# Recognition of HigA by an antibody Fv

The target is killer suppression protein HigA.

Target sequence: MDITFGTNRLEKLANDYRRCQKEMGQNRAMLYNKRLGDLRNAHTLEDVRHLPGHYHELTGDRKGQWACDLDQPYRLIFVPHQMPIPTDEDGKYIWLEITGVEVIEITDYHGK

Starting Fv: VH: QITLKESGPTLVKPTQTLTLTCTFSGFSLSTSGTELSWIRQPPGKALEWLASITSVDHKRYNPSLKSRLTVTKDTSKNQVVLTMTNMDPVDTATYYCARTYKSDDRYWGQGTLVTVSS VL: DIQMTQSPSSLSTSVGDRVTITCRASQDIDDYLAWYQQKPGKAPKLLIYDATSLKSGVASRFSGSGSGTDFTFTISSLQPEDVATYFCQQDYEAPWTFGQGTKLEIK

Structure prediction before any mutation:
């Protein structure tokens, strides 16, 4: 999928691995880059659901957002490029139509 | 050429709700990585970031003011709207909208002074 | 929240003098710092981004230095048109926070 970044810092961390390691540590930097690679290689957002890293939809205040695991307790949060998100006849999101995502934050599990 | 212009009331009574509109041109808020922010400056005081909204409708709020703020966008009208509830005389400030797209691509509107007084 | 402490709060000096303004962050923010110029009745104008990088079209007498927690903004030779208030801003993490400003005047 196409990947973009919601902040300058998230983009710099994605494009400069040494900076990423310095700012978030070796383990989180490795996982951040691995998750970005897997997202880049996936064809649609539905396809990431079965990847290692516990990719899942968020609910409540974060409805329409997705998360996957970094090092505990951190998660990577991302959203579809398409706004509004396509829905079926029942009003359910159609993740098969999403071919690009924006990475919006790295946060701990407290924001679940 | 990128422009941003703030519009709304210049005088608001205490307890009323402020609604400000930022109308912009020369860019699209649908461009990935674009963020539009609301920032205020009380007379003679520091700038205070209030809220922002991105192309993917991701919203951020200053935690000290979060319960009073709502930011929304209308991409078809090139507008972003800030709503701030329960206004008080201490909220008297110049309110700016600003666009950020990279470290070096930062543009501000001219600002609008909002006075909160009985 | 990241606190930005700026000094001095005001400065009065002569045309041609070197001007130095400092900002201190309450935590390590690497190079995620900007410097703005604000003239009366106008919006802030970006001068320096990423702590040290000069914005395109900004005069070369303006410069920034530092990383981590301690940052310096310098005007090498003050000009009459540089009368303004100067602010630092961190863009490391939200909420985005600003220094209280330095009002620069000419004697």
């Amino acid at each position: 999928m196409d990947i973009t970044f919601g902040t300058n810092r998230l983009e710099k961390l994605a494009n400069d691995y040494r900076r990423c390691q310095k700012e978030m540590g070796q383990n989180r930097a490795m996982l951040y880059n691995k998750r970005l690679g897997d997202l880049r290689n996936a064809h649609t957002l539905e396809d990431v659901r079965h990847l290692p890293g516990h990719y899942h939809e968020l609910t409540g205040d974060r409805k329409g957002q997705w998360a996957c695991d970094l090092d505990q307790p951190y998660r990577l949060i991302f959203v579809p490029h398409q706004m509004p998100i396509p829905t079926d006849e029942d009003g359910k999101y159609i993740w098969l139509e999403i071919t690009g995502v924006e990475v919006i934050e790295i946060t701990d599990y407290h924001g679940k | 050429q990128i422009t941003l212009k703030e519009s709304g009331p210049t005088l608001v009574k205490p307890t009323q709700t402020l609604t400000l509109t930022c109308t912009f041109s020369g860019f699209s808020l649908s461009t990935s990585g674009t963020e539009l922010s609301w920032i205020r400056q009380p007379p003679g005081k520091a700038l205070e970031w209030l809220a922002s909204i991105t192309s993917v409708d991701h919203k951020r709020y200053n935690p000290s003011l979060k319960s009073r703020l709502t930011v929304t966008k209308d991409t078809s009208k090139n507008q972003v709207v800030l709503t701030m509830t329960n206004m008080d005389p201490v909220d008297t400030a110049t309110y700016y909208c600003a666009r950020t797209y990279k470290s070096d691509d930062r543009y501000w509107g001219q600002g609008t002074l909002v006075t909160v007084s009985s | 929240d990241i606190q930005m402490t700026q000094s001095p709060s005001s400065l009065s000096t002569s045309v041609g003098d070197r001007v130095t303004i400092t900002c201190r962050a309450s935590q390590d923010i690497d190079d995620y710092l900007a410097w703005y110029q604000q003239k009366p009745g106008k919006a802030p104008k970006l001068l320096i981004y990423d702590a040290t990088s000069l914005k395109s079209g900004v005069a070369s007498r303006f410069s920034g230095s530092g990383s981590g927690t301690d940052f310096t903004f310098t005007i090498s030779s003050l000009q009459p048109e540089d009368v303004a208030t100067y602010f630092c801003q961190q863009d490391y993490e939200a909420p985005w926070t600003f220094g209280q400003g330095t009002k620069l005047e000419i004697k």

All structures and outcomes described here are computed predictions, not measurements.

## Trial 1. H:S55H/H:V56Y/H:K102Y

Three heavy-chain positions change together. (H: and L: mark the heavy and light chains, target residues have no prefix, and each chain is numbered sequentially.) In CDR-H2, H:S55 grazes M83 and E102, while H:V56 rests against V79, H81 and E102. In CDR-H3, H:K102 forms a salt bridge with E11.

According to the prediction, the combination makes the binder far worse at holding the target, and the starting Fv remains the baseline. No reliable pose emerges. Crowding by the larger CDR-H2 side chains and loss of the salt bridge are both plausible causes, but their effects cannot be separated.

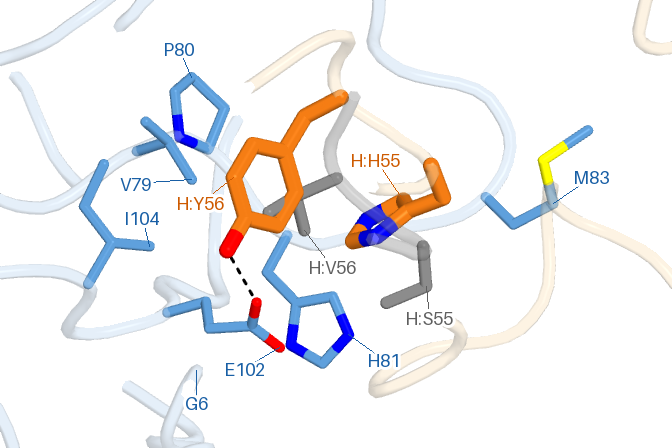
H:V56Y and H:S55H near V79, H81, M83 and E102, with old side chains in gray, new ones in orange and target residues in blue. Only one of the repeated predictions is pictured each time, with dashes for its possible hydrogen bonds; the description keeps to bonds found in a majority of the models.

## Trial 2. H:R60Y

Tyrosine replaces a CDR-H2 arginine that hydrogen-bonds to the backbone of I104, in a target strand.

The probable effect on binding is a large impairment, and the change is dropped. The complex can no longer be modelled with confidence. A rigid ring presumably cannot place a hydrogen-bond donor where the long, flexible arginine does.

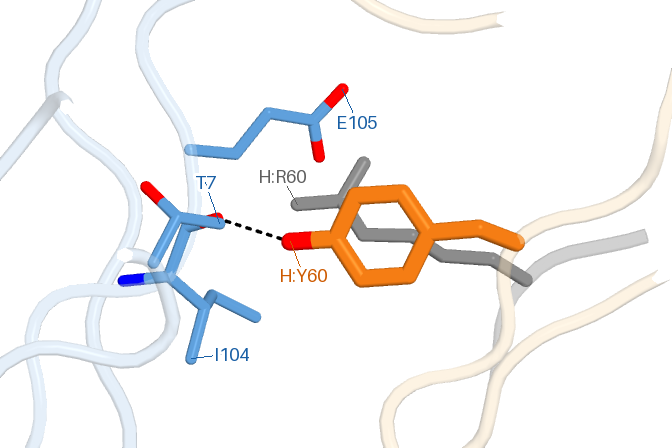
H:R60Y with target residues T7, I104 and E105.

## Trial 3. L:D91L

Here leucine is examined in place of a CDR-L3 aspartate that has no lasting contact with the target.

Predicted binding is essentially unaffected, so the aspartate stays. Leucine finds no steady partner either, and new packing between L:D30 and E23 brings no evident benefit.

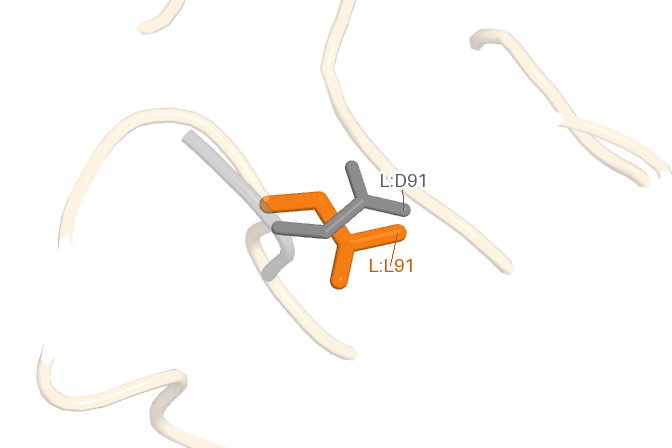
L:D91L, with no target residue close enough to be drawn.

## Trial 4. H:R60M

The arginine that bonds to the I104 backbone now becomes methionine.

Placed in the baseline, H:R60M shifts predicted binding sharply for the worse and is discarded. Again there is no trustworthy pose. Methionine is long and flexible but cannot donate a side-chain hydrogen bond. Together with the tyrosine result, this suggests that the site depends on arginine's charged guanidinium group.

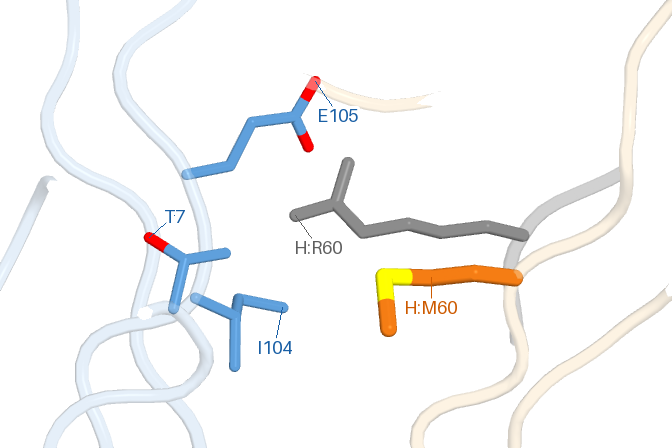
H:R60M beside T7, I104 and E105 of the target.

## Trial 5. L:Y92R

Arginine replaces a CDR-L3 tyrosine that lies against R9 and hydrogen-bonds to it.

The computed verdict on binding is steady, and the baseline keeps its tyrosine. The arginine still packs against R9, but it loses the hydrogen bond and brings like charges together. The contacts do not explain why this costs so little.

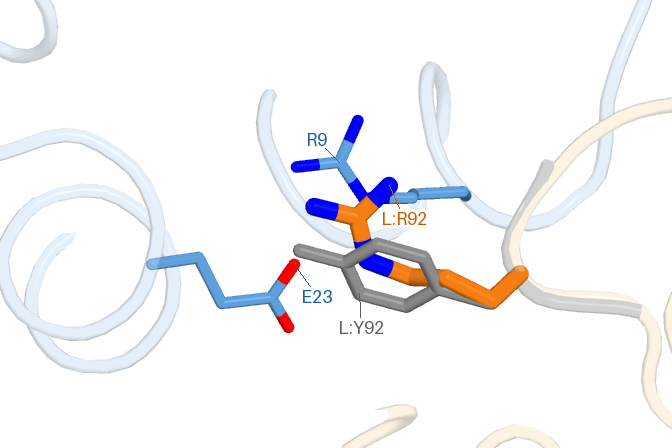
L:Y92R with target residues R9 and E23.

## Trial 6. H:E35R/H:T54S/L:D91G

This trial alters CDR-H1, CDR-H2 and CDR-L3 at once. Neither H:E35 nor L:D91 touches the target consistently, and H:T54 only brushes E102.

The prediction is that these changes make the binder better at holding the target, and all three enter the baseline. H:R35 packs against G6 and hydrogen-bonds to the G6 backbone and to N8. H:S54 remains at the fringe of E102, and L:G91 just reaches R9. Arginine's length and donor groups seem well suited to the backbone of a target loop, although no variant isolates its contribution.

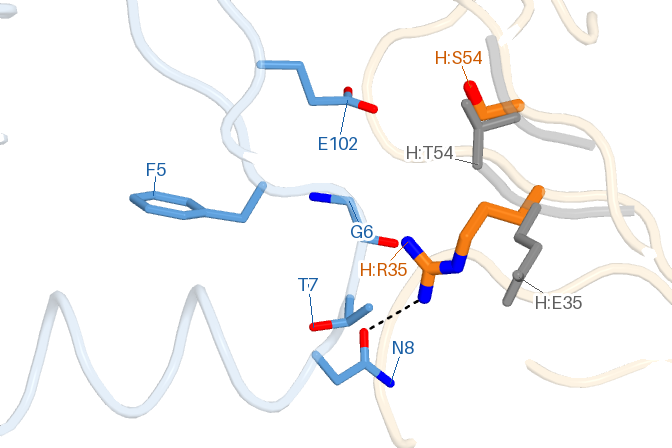
H:E35R and H:T54S with the target stretch from F5 to N8 and with E102.

## Trial 7. L:D30S

Serine replaces an aspartate in CDR-L1. In the baseline, L:D30 forms a salt bridge with K22 but also presses against E23, another negative charge.

The result is a probable improvement in binding, and L:D30S is carried forward. Serine gives up the salt bridge and hydrogen-bonds to E23. Replacing a repulsive neighbor of the glutamate with a small hydrogen-bond donor appears to be worth more than the lost ion pair.

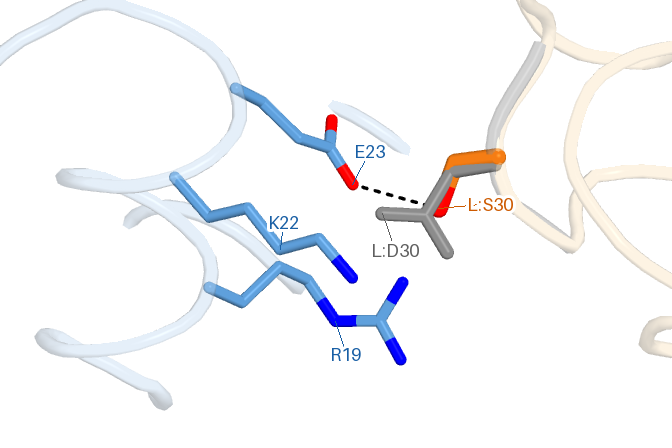
L:D30S near target residues R19, K22 and E23.

## Trial 8. H:Y101L

This trial examines leucine in place of a CDR-H3 tyrosine that makes only glancing contact with N8.

Modelled binding is little affected, and the change is not kept. Leucine meets N8 just as lightly, so the aromatic ring probably contributes little to recognition.

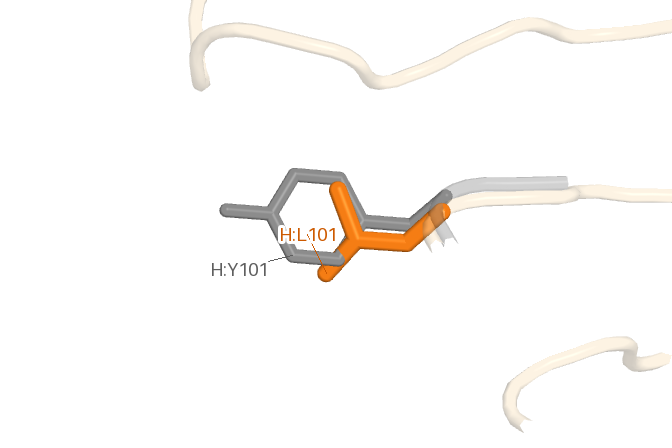
H:Y101L, with no target residue within drawing range.

## Trial 9. H:R106Y

Tyrosine replaces H:R106, another CDR-H3 residue at the edge of N8.

Introduced into the baseline, it leaves expected binding about where it was, and the arginine is retained. The contact with N8 remains marginal, which may be why exchanging a positive charge for a ring matters so little.

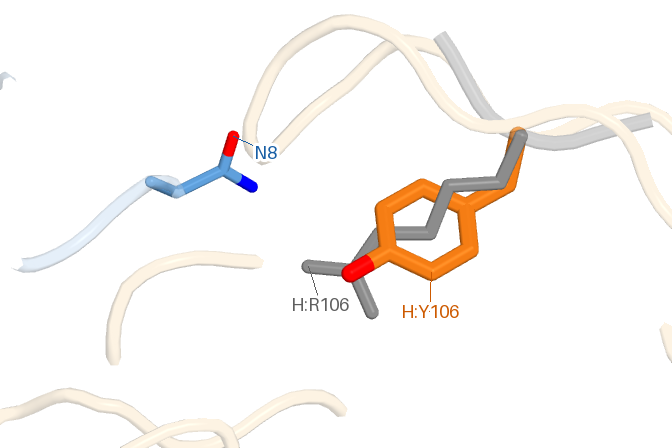
H:R106Y and target residue N8.

## Trial 10. H:G33R/H:S55D/L:Y92S

Before these changes, H:G33 has no stable target contact, H:S55 skims E102, and L:Y92 both packs against R9 and hydrogen-bonds to it.

The predicted verdict on binding is greatly worsened, and the baseline stands. H:R33 packs and hydrogen-bonds with T4 and H81 and forms a salt bridge with E102. H:D55 hydrogen-bonds to H81 and lies against M83, but puts its negative charge near E102. L:S92 scarcely reaches R9.

The neighbors are affected too. The hydrogen bonds from H:R35 to N8 and from H:S54 to E102 are lost, and H:V56 trades packing against E102 for V79. The new contacts may come at the expense of better ones, though no single change can be blamed.

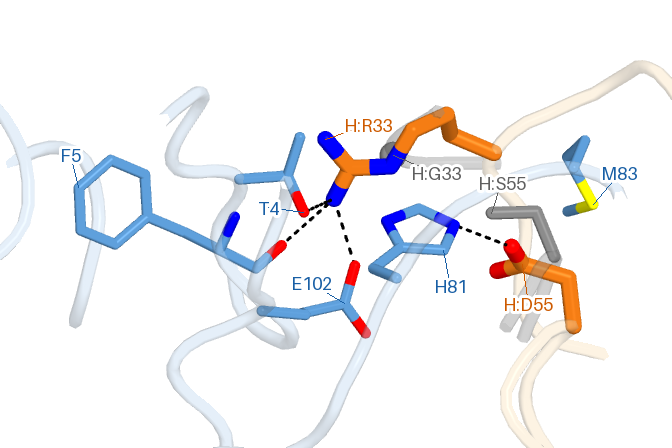
H:G33R and H:S55D among target residues T4, H81, M83 and E102.

## Trial 11. H:S103D

Aspartate replaces a CDR-H3 serine that, in the baseline, lightly touches N8 and K12.

According to the prediction, the binder is no better or worse at holding the target, so serine stays. Yet the aspartate packs against N8, hydrogen-bonds to it and forms a salt bridge with K12. The cost of stripping water from a carboxylate may cancel these gains.

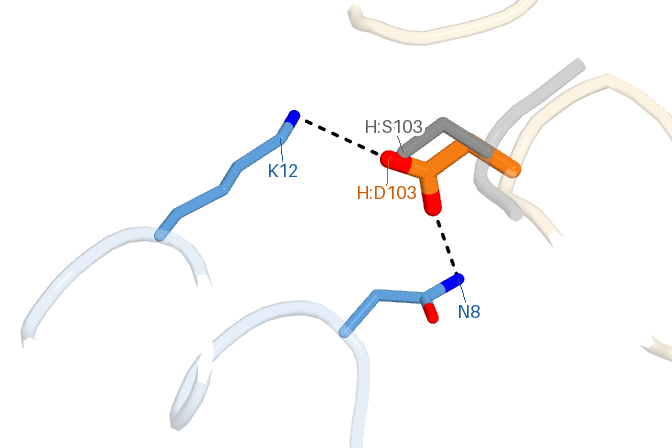
H:S103D with N8 and K12 of the target.

## Trial 12. L:S30L

Leucine takes the place of the serine that hydrogen-bonds to E23.

A severe impairment of binding is predicted, and L:S30 is retained. The model yields no dependable pose. Both serine and leucine lack the original aspartate's charge, so neutrality alone is evidently insufficient. This charged patch probably calls for a small, polar partner.

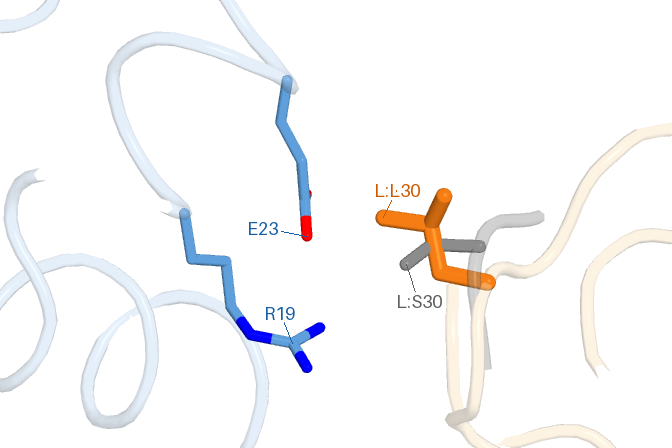
L:S30L beside target residues R19 and E23.

## Trial 13. H:V56S

Here serine is examined in place of the CDR-H2 valine that rests against H81 and E102.

Computed binding is enhanced, and H:V56S joins the baseline. Serine preserves that packing and adds a hydrogen bond to E102. Elsewhere, H:R35 gains a hydrogen bond to the F5 backbone and L:Y32 packs against K12. A hydroxyl is likely a better neighbor for the carboxylate than valine's methyl groups, and the more distant adjustments may also help.

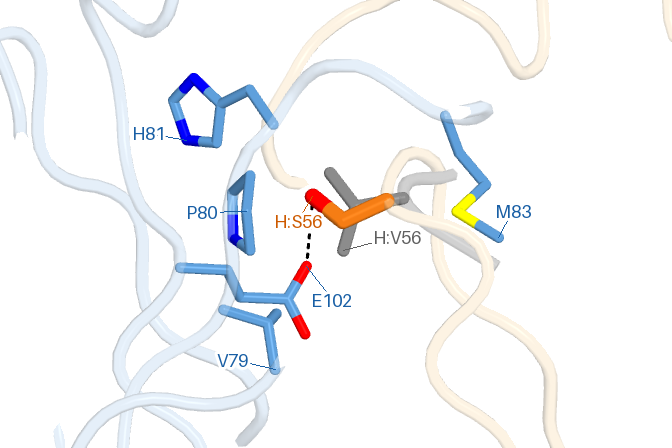
H:V56S with target residues V79, H81, M83 and E102.

## Trial 14. H:G33A

Alanine adds a methyl group to a CDR-H1 glycine that now grazes T4.

In the baseline, this change leaves predicted binding much where it was and is not adopted. The alanine does pack against T4, but the added contact is apparently too small to matter.

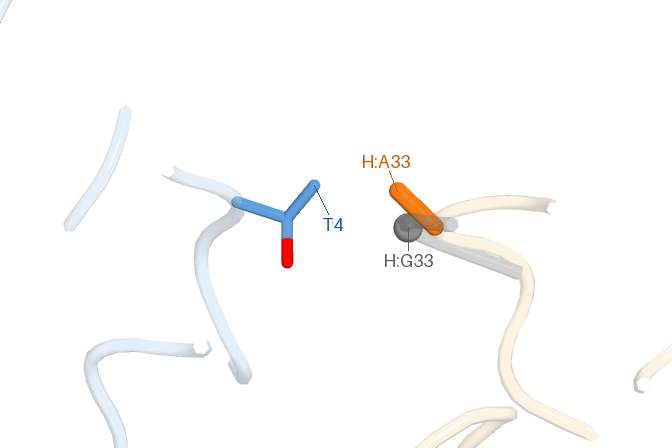
H:G33A next to target residue T4.

## Trial 15. L:D31M

Methionine replaces the CDR-L1 aspartate that forms salt bridges with K12 and R19.

The modelled verdict on binding is steady, and the aspartate remains. Methionine packs against the same residues, while L:S30 gains a hydrogen bond to R19 and L:Y92 loses its bond to R9. Lysine and arginine have hydrocarbon stems as well as charged tips, so packing may compensate for the lost ion pairs.

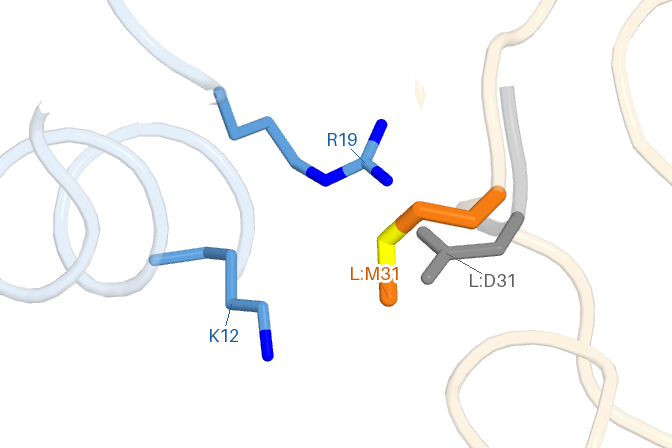
L:D31M with target residues K12 and R19.

## Trial 16. H:H58Y

Tyrosine replaces the CDR-H2 histidine that lies against I104.

The prediction has the binder holding the target about as well as before, and histidine is kept. Tyrosine also rests on I104, suggesting that either ring supplies an adequate surface.

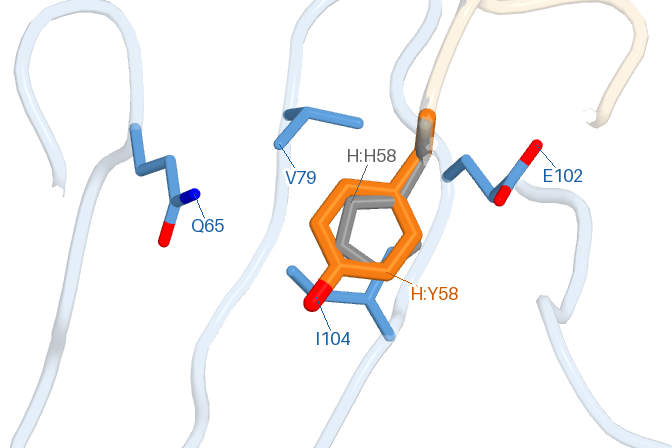
H:H58Y near target residues Q65, V79, E102 and I104.

## The resulting design

The best design overall carries H:E35R/H:T54S/H:V56S/L:D30S/L:D91G. It is predicted to bind far better than the starting Fv, and its interface is modelled with confidence.

Final Fv: VH: QITLKESGPTLVKPTQTLTLTCTFSGFSLSTSGTRLSWIRQPPGKALEWLASISSSDHKRYNPSLKSRLTVTKDTSKNQVVLTMTNMDPVDTATYYCARTYKSDDRYWGQGTLVTVSS VL: DIQMTQSPSSLSTSVGDRVTITCRASQDISDYLAWYQQKPGKAPKLLIYDATSLKSGVASRFSGSGSGTDFTFTISSLQPEDVATYFCQQGYEAPWTFGQGTKLEIK

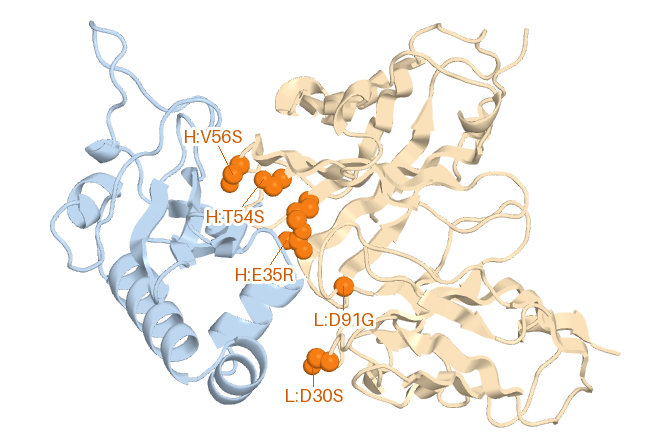
The whole final complex, with the target in pale blue, the binder in pale orange and the side chains that differ from the start as orange spheres.

## What HigA wants from a binder

The predictions favor arginines that reach the target's backbone. H:R60 bonds to I104, and neither tyrosine nor methionine can stand in for it. H:R35 bonds to the F5 and G6 backbone and also to N8, though its benefit is seen only together with H:T54S/L:D91G.

Beside the target's glutamates, they favor small hydroxyl side chains: L:S30 at E23, and H:S56, accompanied by H:S54, at E102.

The modelled interface also rests on rings, with H:H58 against I104, L:Y92 against R9, L:W96 against T7, and L:Y32 among R9, K12, R19 and E23. Salt bridges join H:K102 to E11, L:D50 to K12, and L:D31 to K12 and R19. Of these binder positions, H:58 tolerates tyrosine, L:92 arginine and L:31 methionine, while the others are not tested individually.

The predictions argue against replacing H:R60, against an acid or a bulky hydrophobe at L:30 and, less certainly, against putting several larger side chains near H81 and E102 at once. Single changes at lightly touching positions bring no clear predicted gain, even when they add contacts.